# Side-chain swaps in a minibinder against HypC

A phenylalanine on a strand, just past a short alanine–glycine loop, was the landmark of this site on HypC, a [NiFe] hydrogenase maturation protein from Desulfovibrionales. The binder was a helical design of 93 residues. All structures and changes in binding described here were computed, and none was confirmed by measurement.

Target sequence: MCLAIPVQVVEFLEEGMVRVRVGESQTFLTASTMLLPVPSKIGDFLIVHAGFALHVLTEEEAMSSLSALREIADALNAKGTLDA

Starting binder: HVHLARRYQREWSRGQKRIKREVGDDVFLLAREITKYLRRFVKRVKKDKKGEDADGKKQLRVVLRMARTLIKELKDMEGDPAALAIWIALNVN

Modelled complex:
């Protein structure tokens, strides 16, 4: 339904969890890789739903998604602040 | 082999989407309502886990850990609308 925001693996954590960087932001979150069909590596881009990584994006998919997200962020900034 | 965890992940994903549909785009109200939902979800999963075999218990332990992690992230972002908006866009789709 919504735009899928790619997250990038920056660190492996305990119990199959990973720290991820959201898009190109400075926001870092935690995701579980328990449902991921293949192992992930540092630097991989993932799709996360409700805290679980569901698949690993190809480089092309990740770049396309980041470009789309960048366009949305630029449009929102042009309309004014989203910062409260 | 992770079928039970997938079922619960899908369930809470649907619940979060329902809450977003009902609450709309107010990120603070949405974060509050999602947190309440996740706390109820944790209680139910803990109860359901008691009735599972060893493999099911292992899967639901992970579901519980992720639900608690999401609750903590939402609490840590309290008062930060930009962070909440990103969290919602990522986790509620």
């Amino acid at each position: 339904m919504c735009l899928a925001i790619p997250v990038q693996v920056v660190e492996f954590l305990e119990e199959g969890m990973v720290r991820v960087r959201v898009g190109e932001s400075q926001t870092f979150l935690t995701a579980s890789t328990m449902l991921l069909p293949v192992p992930s590596k540092i630097g991989d881009f993932l799709i996360v739903h409700a805290g679980f990584a569901l698949h690993v994006l190809t480089e092309e998919e990740a770049m396309s998604s980041l470009s789309a997200l960048r366009e949305i962020a630029d449009a929102l900034n042009a309309k004014g602040t989203l910062d409260a | 082999h992770v079928h039970l965890a997938r079922r619960y992940q899908r369930e809470w994903s649907r619940g979060q989407k329902r809450i977003k549909r009902e609450v709309g785009d107010d990120v603070f109200l949405l974060a509050r309502e999602i947190t309440k939902y996740l706390r109820r979800f944790v209680k139910r999963v803990k109860k359901d886990k008691k009735g599972e075999d060893a493999d099911g218990k292992k899967q639901l332990r992970v579901v519980l850990r992720m639900a608690r992690t999401l609750i903590k992230e939402l609490k840590d972002m309290e008062g930060d609308p930009a962070a909440l908006a990103i969290w919602i866009a990522l986790n509620v789709n």

In the starting model, that phenylalanine, target F52, met Q9 and W12 from binder helix 1 and V62 and M66 from helix 3. Helix 4 lay against target V7, V22 and L29. Each variant was made from the running best, initially the starting binder, and compared with it. Every swap was in the binder.

## Q9L + Q59E

The predicted call on Q9L + Q59E was reduced binding. On helix 1, Q9 had rested against target L35 and F52 and hydrogen-bonded to the backbone of target H49, while Q59 on helix 3 had touched target M34. Leucine cannot form a side-chain hydrogen bond, and glutamate would bring a charge beside a nonpolar methionine. Either could have hurt, but the swaps came together and the variant had no reliable pose to inspect.

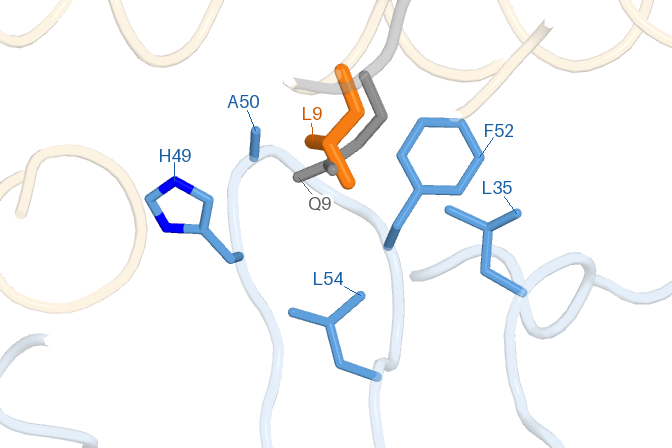
Q9L is shown with the old side chain in gray, the new one in orange, and target L35, H49, A50, F52 and L54 in blue. These views use one predicted model apiece and draw its polar contacts as dashes; the description keeps to bonds found in a majority of the models.

## Q59F

The Q59F variant was predicted to bind far less tightly than the running best. Phenylalanine might seem a natural partner for target M34, which the glutamine had contacted, but its ring is bulky and rigid. It may not have fitted there, although the complex was too uncertain to show a clash.

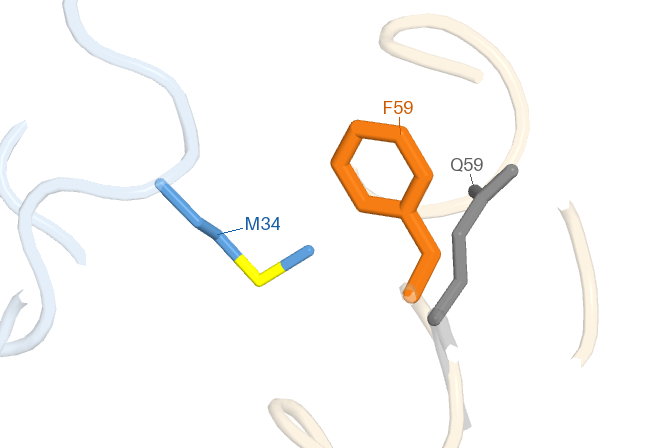
Q59F is shown beside target M34.

## V63A + P81K

Predicted affinity for V63A + P81K fell steeply from the running best. V63 on helix 3 had only grazed target F52, and P81 on helix 4 had made no lasting target contact. The variant could not be placed with confidence, and those sparse contacts did not explain the loss. A disturbance of the binder's own fold by either swap was one possibility.

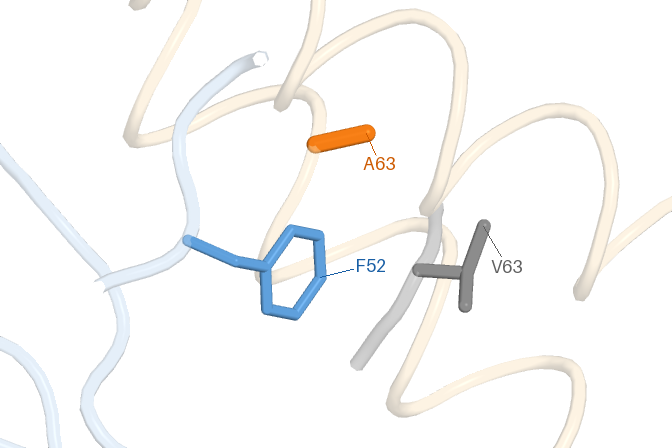
V63A is shown near target F52, with the variant laid onto the earlier design's pose.

## V62F

For V62F, the prediction was essentially unchanged binding. Valine on helix 3 had packed against target M34 and F52. The phenylalanine kept M34 but exchanged F52 for target E15, plausibly an even trade, and V62 stayed.

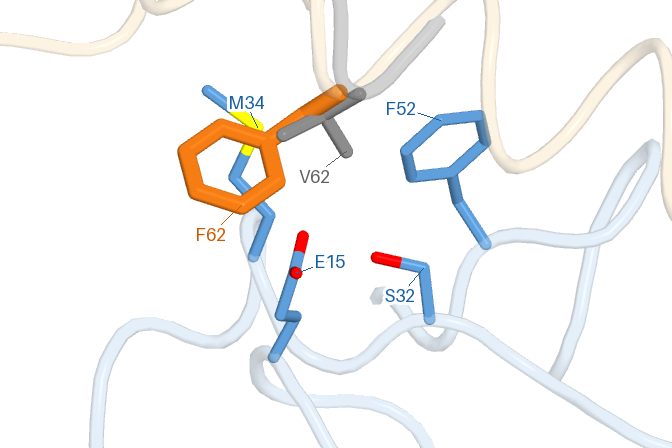
V62F is shown with target E15, S32, M34 and F52.

## L70G + P81D

The L70G + P81D variant was computed to bind much more weakly than the running best. L70 on helix 3 had covered target G51, where the absence of a side chain lets a partner approach the backbone. Glycine would remove that cover and also tends to destabilize helices. This was a plausible cause, but no dependable pose emerged, and the replacement of P81, which had no regular target contact, could also have contributed.

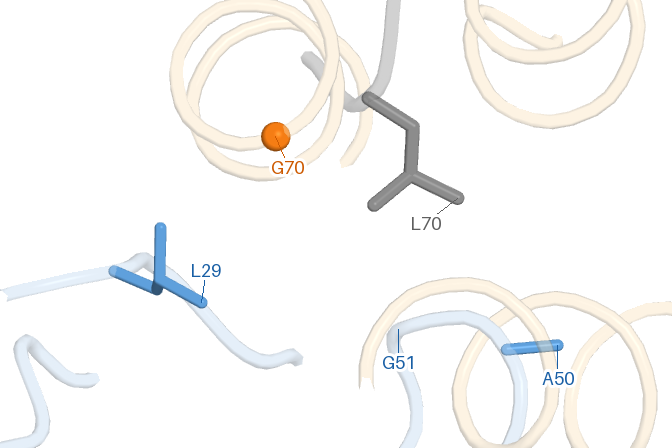
L70G is shown with target L29, A50 and G51, with the variant superimposed on the earlier design's pose.

## L90V

The predicted call on L90V was greatly enhanced binding. Leucine on helix 4 had contacted only target V7, whereas valine settled among target V7, V22, L29 and V48, a hydrophobic patch formed by strands. The smaller residue thus reached more of the target, probably because its compact shape let the helix seat more closely. This variant became the running best.

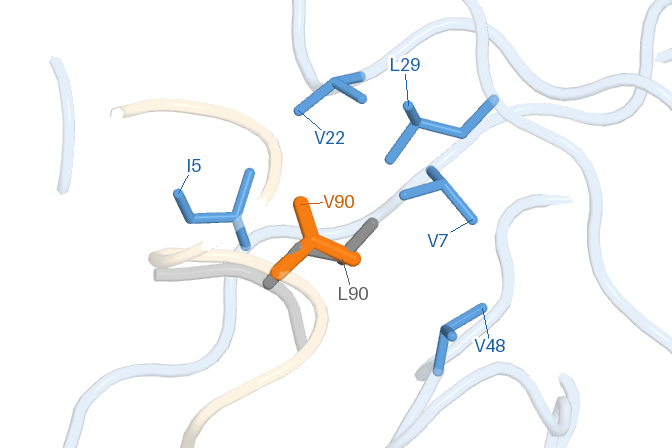
L90V is shown among target I5, V7, V22, L29 and V48.

## V63I

The V63I variant was expected to bind about as tightly as the running best. Valine had brushed target F52, and isoleucine made no consistent target contact. The extra carbon apparently found nothing useful at the interface, so V63 was retained.

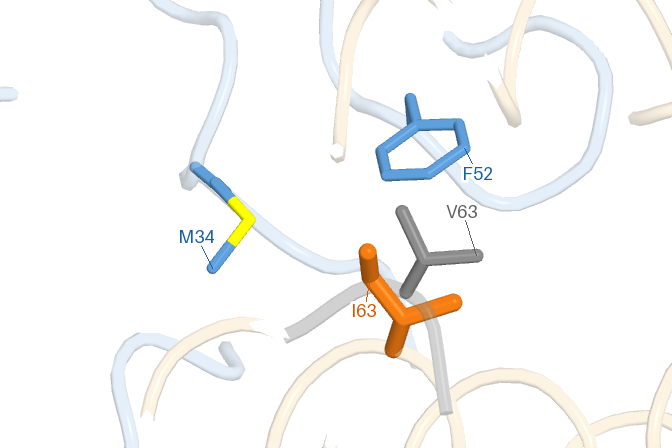
V63I is shown with target M34 and F52.

## R6M + N91H

Modelled affinity for R6M + N91H showed no real departure from the running best. Methionine lay against target L35 as arginine had, and binder R65 picked up packing with target E15. Histidine preserved both the backbone-to-backbone hydrogen bond with target A50 and the bond to the backbone of target G51. A bond between main chains needs no particular side chain, which may partly explain the tolerance. Neither swap was kept.

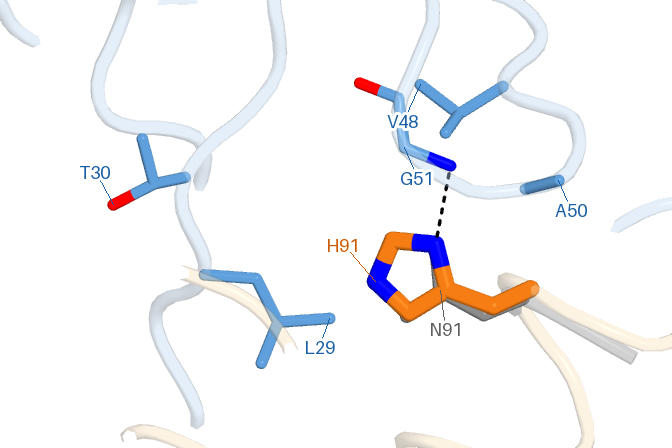
N91H is shown with target L29, T30, V48, A50 and G51.

## K17S

For K17S, the prediction was little or no effect on binding. Lysine on helix 1 had only just reached target H49, and serine had no persistent target contact. So marginal a touch presumably contributed little, and K17 remained.

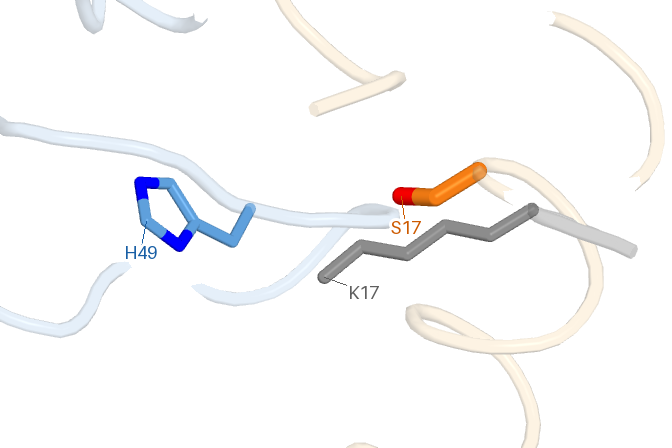
K17S is shown near target H49.

## E73D

The E73D variant was predicted to bind less tightly than the running best. Glutamate on helix 3 had lain along target L29 and hydrogen-bonded to the backbone of target T30. Aspartate managed only a faint contact with T30. It carries the same charge on a chain one carbon shorter, so lost reach was the likely cause, and E73 stayed.

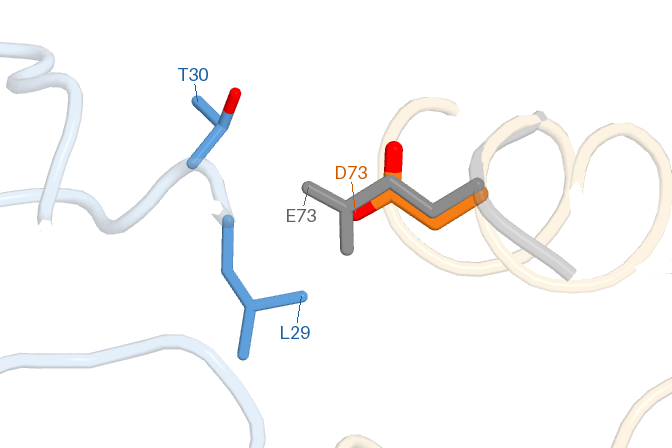
E73D is shown beside target L29 and T30.

## D48E

Computed affinity for D48E improved on the running best. Position 48 sat on helix 2, and neither acid made steady contact with the target. Elsewhere, binder R65 gained a salt bridge with target E14. The effect may have been indirect, since the local contacts did not explain it. D48E was carried forward alongside L90V.

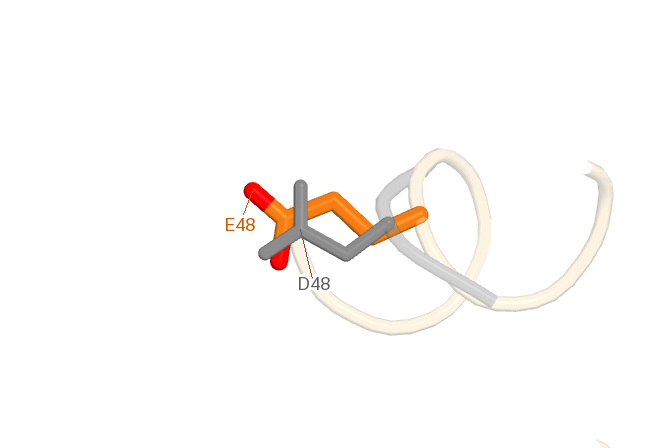
D48E is shown with no target residue close enough to be drawn.

## A5S + R6E

The predicted call on A5S + R6E was sharply reduced binding. On helix 1, serine still met target M34, and glutamate packed against target L35, which arginine only skimmed in the running best. Binder V62, however, lost its contact with target F52. A hydroxyl and a carboxylate are costly to strip of water against nonpolar side chains, so either may have been a poor match despite touching the target. Their effects could not be separated, and both were dropped.

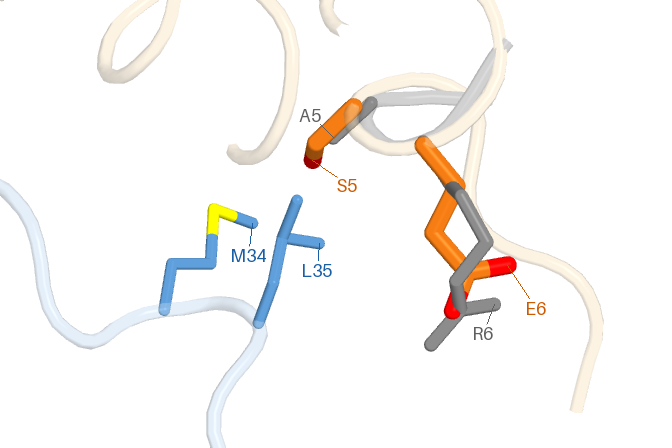
A5S + R6E is shown against target M34 and L35.

## W12M + M66V

The W12M + M66V variant was modelled as binding more tightly than the running best. Methionine at binder position 12 kept the tryptophan's contacts with target A50 and F52. Valine at position 66 held on to target M17, G51 and F52 but gave up T30, A31 and S32. Binder Q9 now reached target L54 and binder L70 reached target A50, while the salt bridge from R65 to target E14 and the hydrogen bond from E73 to target T30 were lost.

Smaller side chains may have let the helices close in around the target's A50–G51 loop, though neither swap could be credited alone. Both joined the running best.

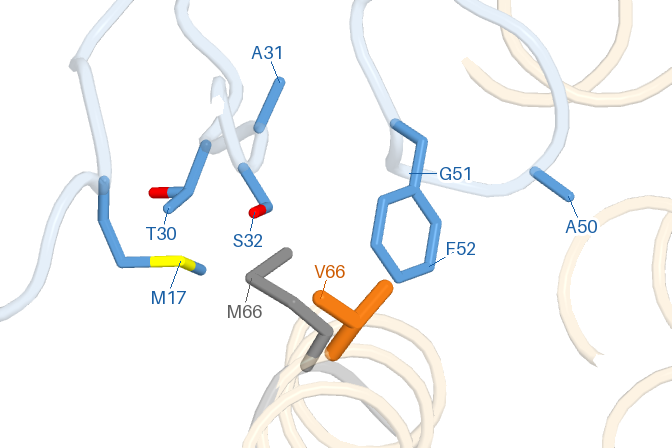
M66V is shown with target M17, T30, A31, S32, A50, G51 and F52.

## V66T

Predicted affinity for V66T stayed level with the running best. Threonine retained valine's contacts with target G51 and F52 but lost target M17. The two residues share a branched shape, which seemed sufficient here despite the added hydroxyl. V66 was kept.

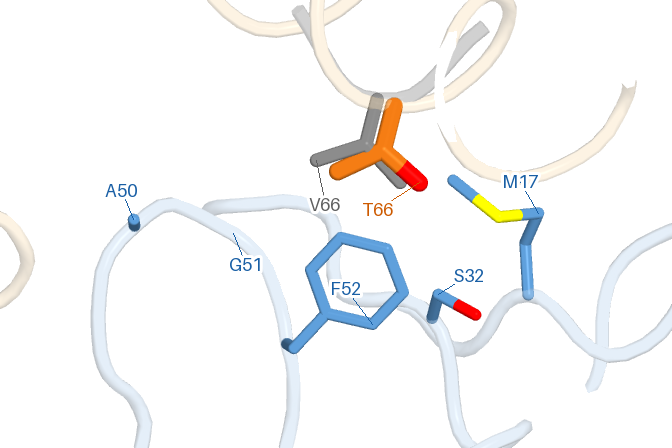
V66T is shown with target M17, S32, A50, G51 and F52.

## A89Y

For A89Y, the predicted call was no appreciable change in binding. Alanine on helix 4 had touched target I5. Tyrosine kept that contact, added target A4 and hydrogen-bonded to the backbone of target L3. The cost of immobilizing a large side chain may have offset these additions, and A89 remained.

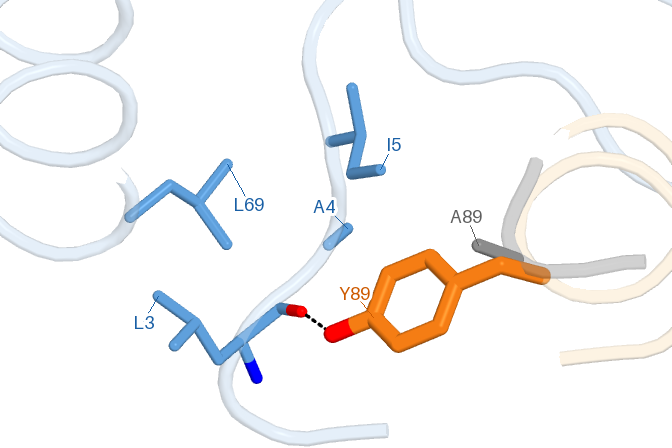
A89Y is shown with target L3, A4, I5 and L69.

## I71L + W87F

The I71L + W87F variant was computed to bind about as well as the running best. Position 71 on helix 3 had no stable target contact with either residue. On helix 4, tryptophan had leaned on target L29, which phenylalanine scarcely reached. That contact seemed dispensable unless I71L compensated, and neither swap was carried forward.

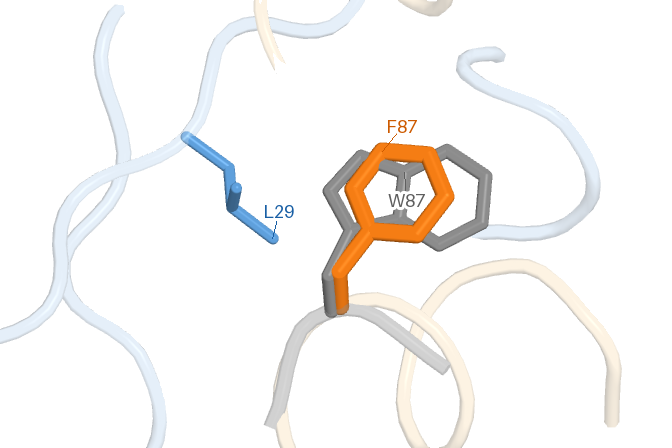
W87F is shown beside target L29.

## A5K

Expected affinity for A5K was much the same as for the running best. Alanine had packed against target M34, whereas lysine hydrogen-bonded to that residue's backbone and lay against target L35. Binder T69 gained target M17, but binder V2 lost target M34 and L35, and binder Q59 also lost M34. Gains and losses appeared to cancel, so A5 stayed.

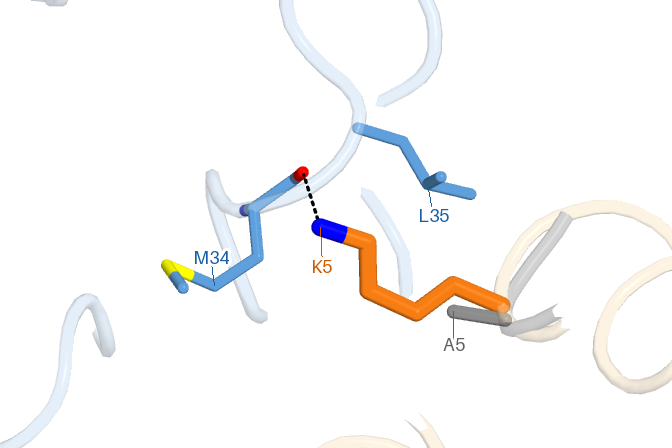
A5K is shown with target M34 and L35.

## The final design

The best design overall carried W12M + D48E + M66V + L90V. It was predicted to bind far better than the start, and its interface was modelled with confidence.

Final binder: HVHLARRYQREMSRGQKRIKREVGDDVFLLAREITKYLRRFVKRVKKEKKGEDADGKKQLRVVLRVARTLIKELKDMEGDPAALAIWIAVNVN

In the final model, binder E73 again hydrogen-bonded to the backbone of target T30, and binder R65 paired with target E15. Such polar contacts came and went between models, so any single gain or loss deserved caution.

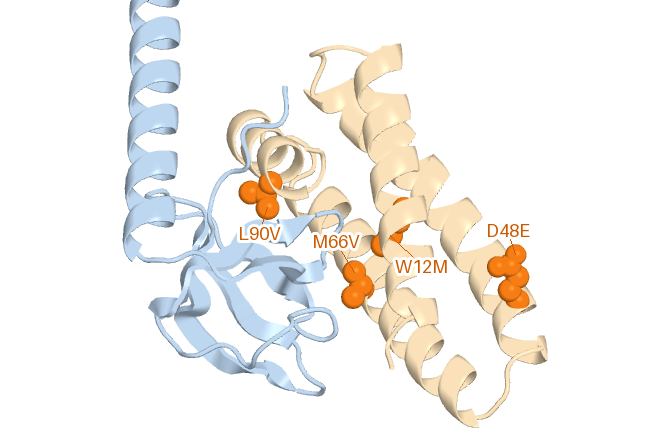
The whole final complex is shown with the target in pale blue, the binder in pale orange, and the side chains of W12M, D48E, M66V and L90V as orange spheres.

## What this target wanted from a binder

The predictions favored modestly sized nonpolar side chains at the center of the interface. The clearest case was binder V90, set against target I5, V7, V22, L29 and V48. Around target A50, G51 and F52, they favored binder M12 and V66 as a pair, accompanied by V62 and L70, with threonine tolerated at position 66. Added bulk at binder positions 62, 63 and 89 brought no predicted gain.

The favored design also offered hydrogen bonds to the target's backbone: binder Q9 to target H49, binder E73 to target T30, and binder position 91, where histidine also served, to target A50 and G51. Glutamate was preferred to aspartate at binder position 73, probably for its reach, and at position 48 for reasons the contacts left unclear.

The predictions argued against shortening binder E73 or placing phenylalanine at position 59. They also disfavored A5S + R6E beside target M34 and L35, as well as Q9L + Q59E, V63A + P81K and L70G + P81D, although those warnings applied to the pairs. Overall, they favored a close nonpolar fit, edged by polar groups long enough to reach the target's backbone.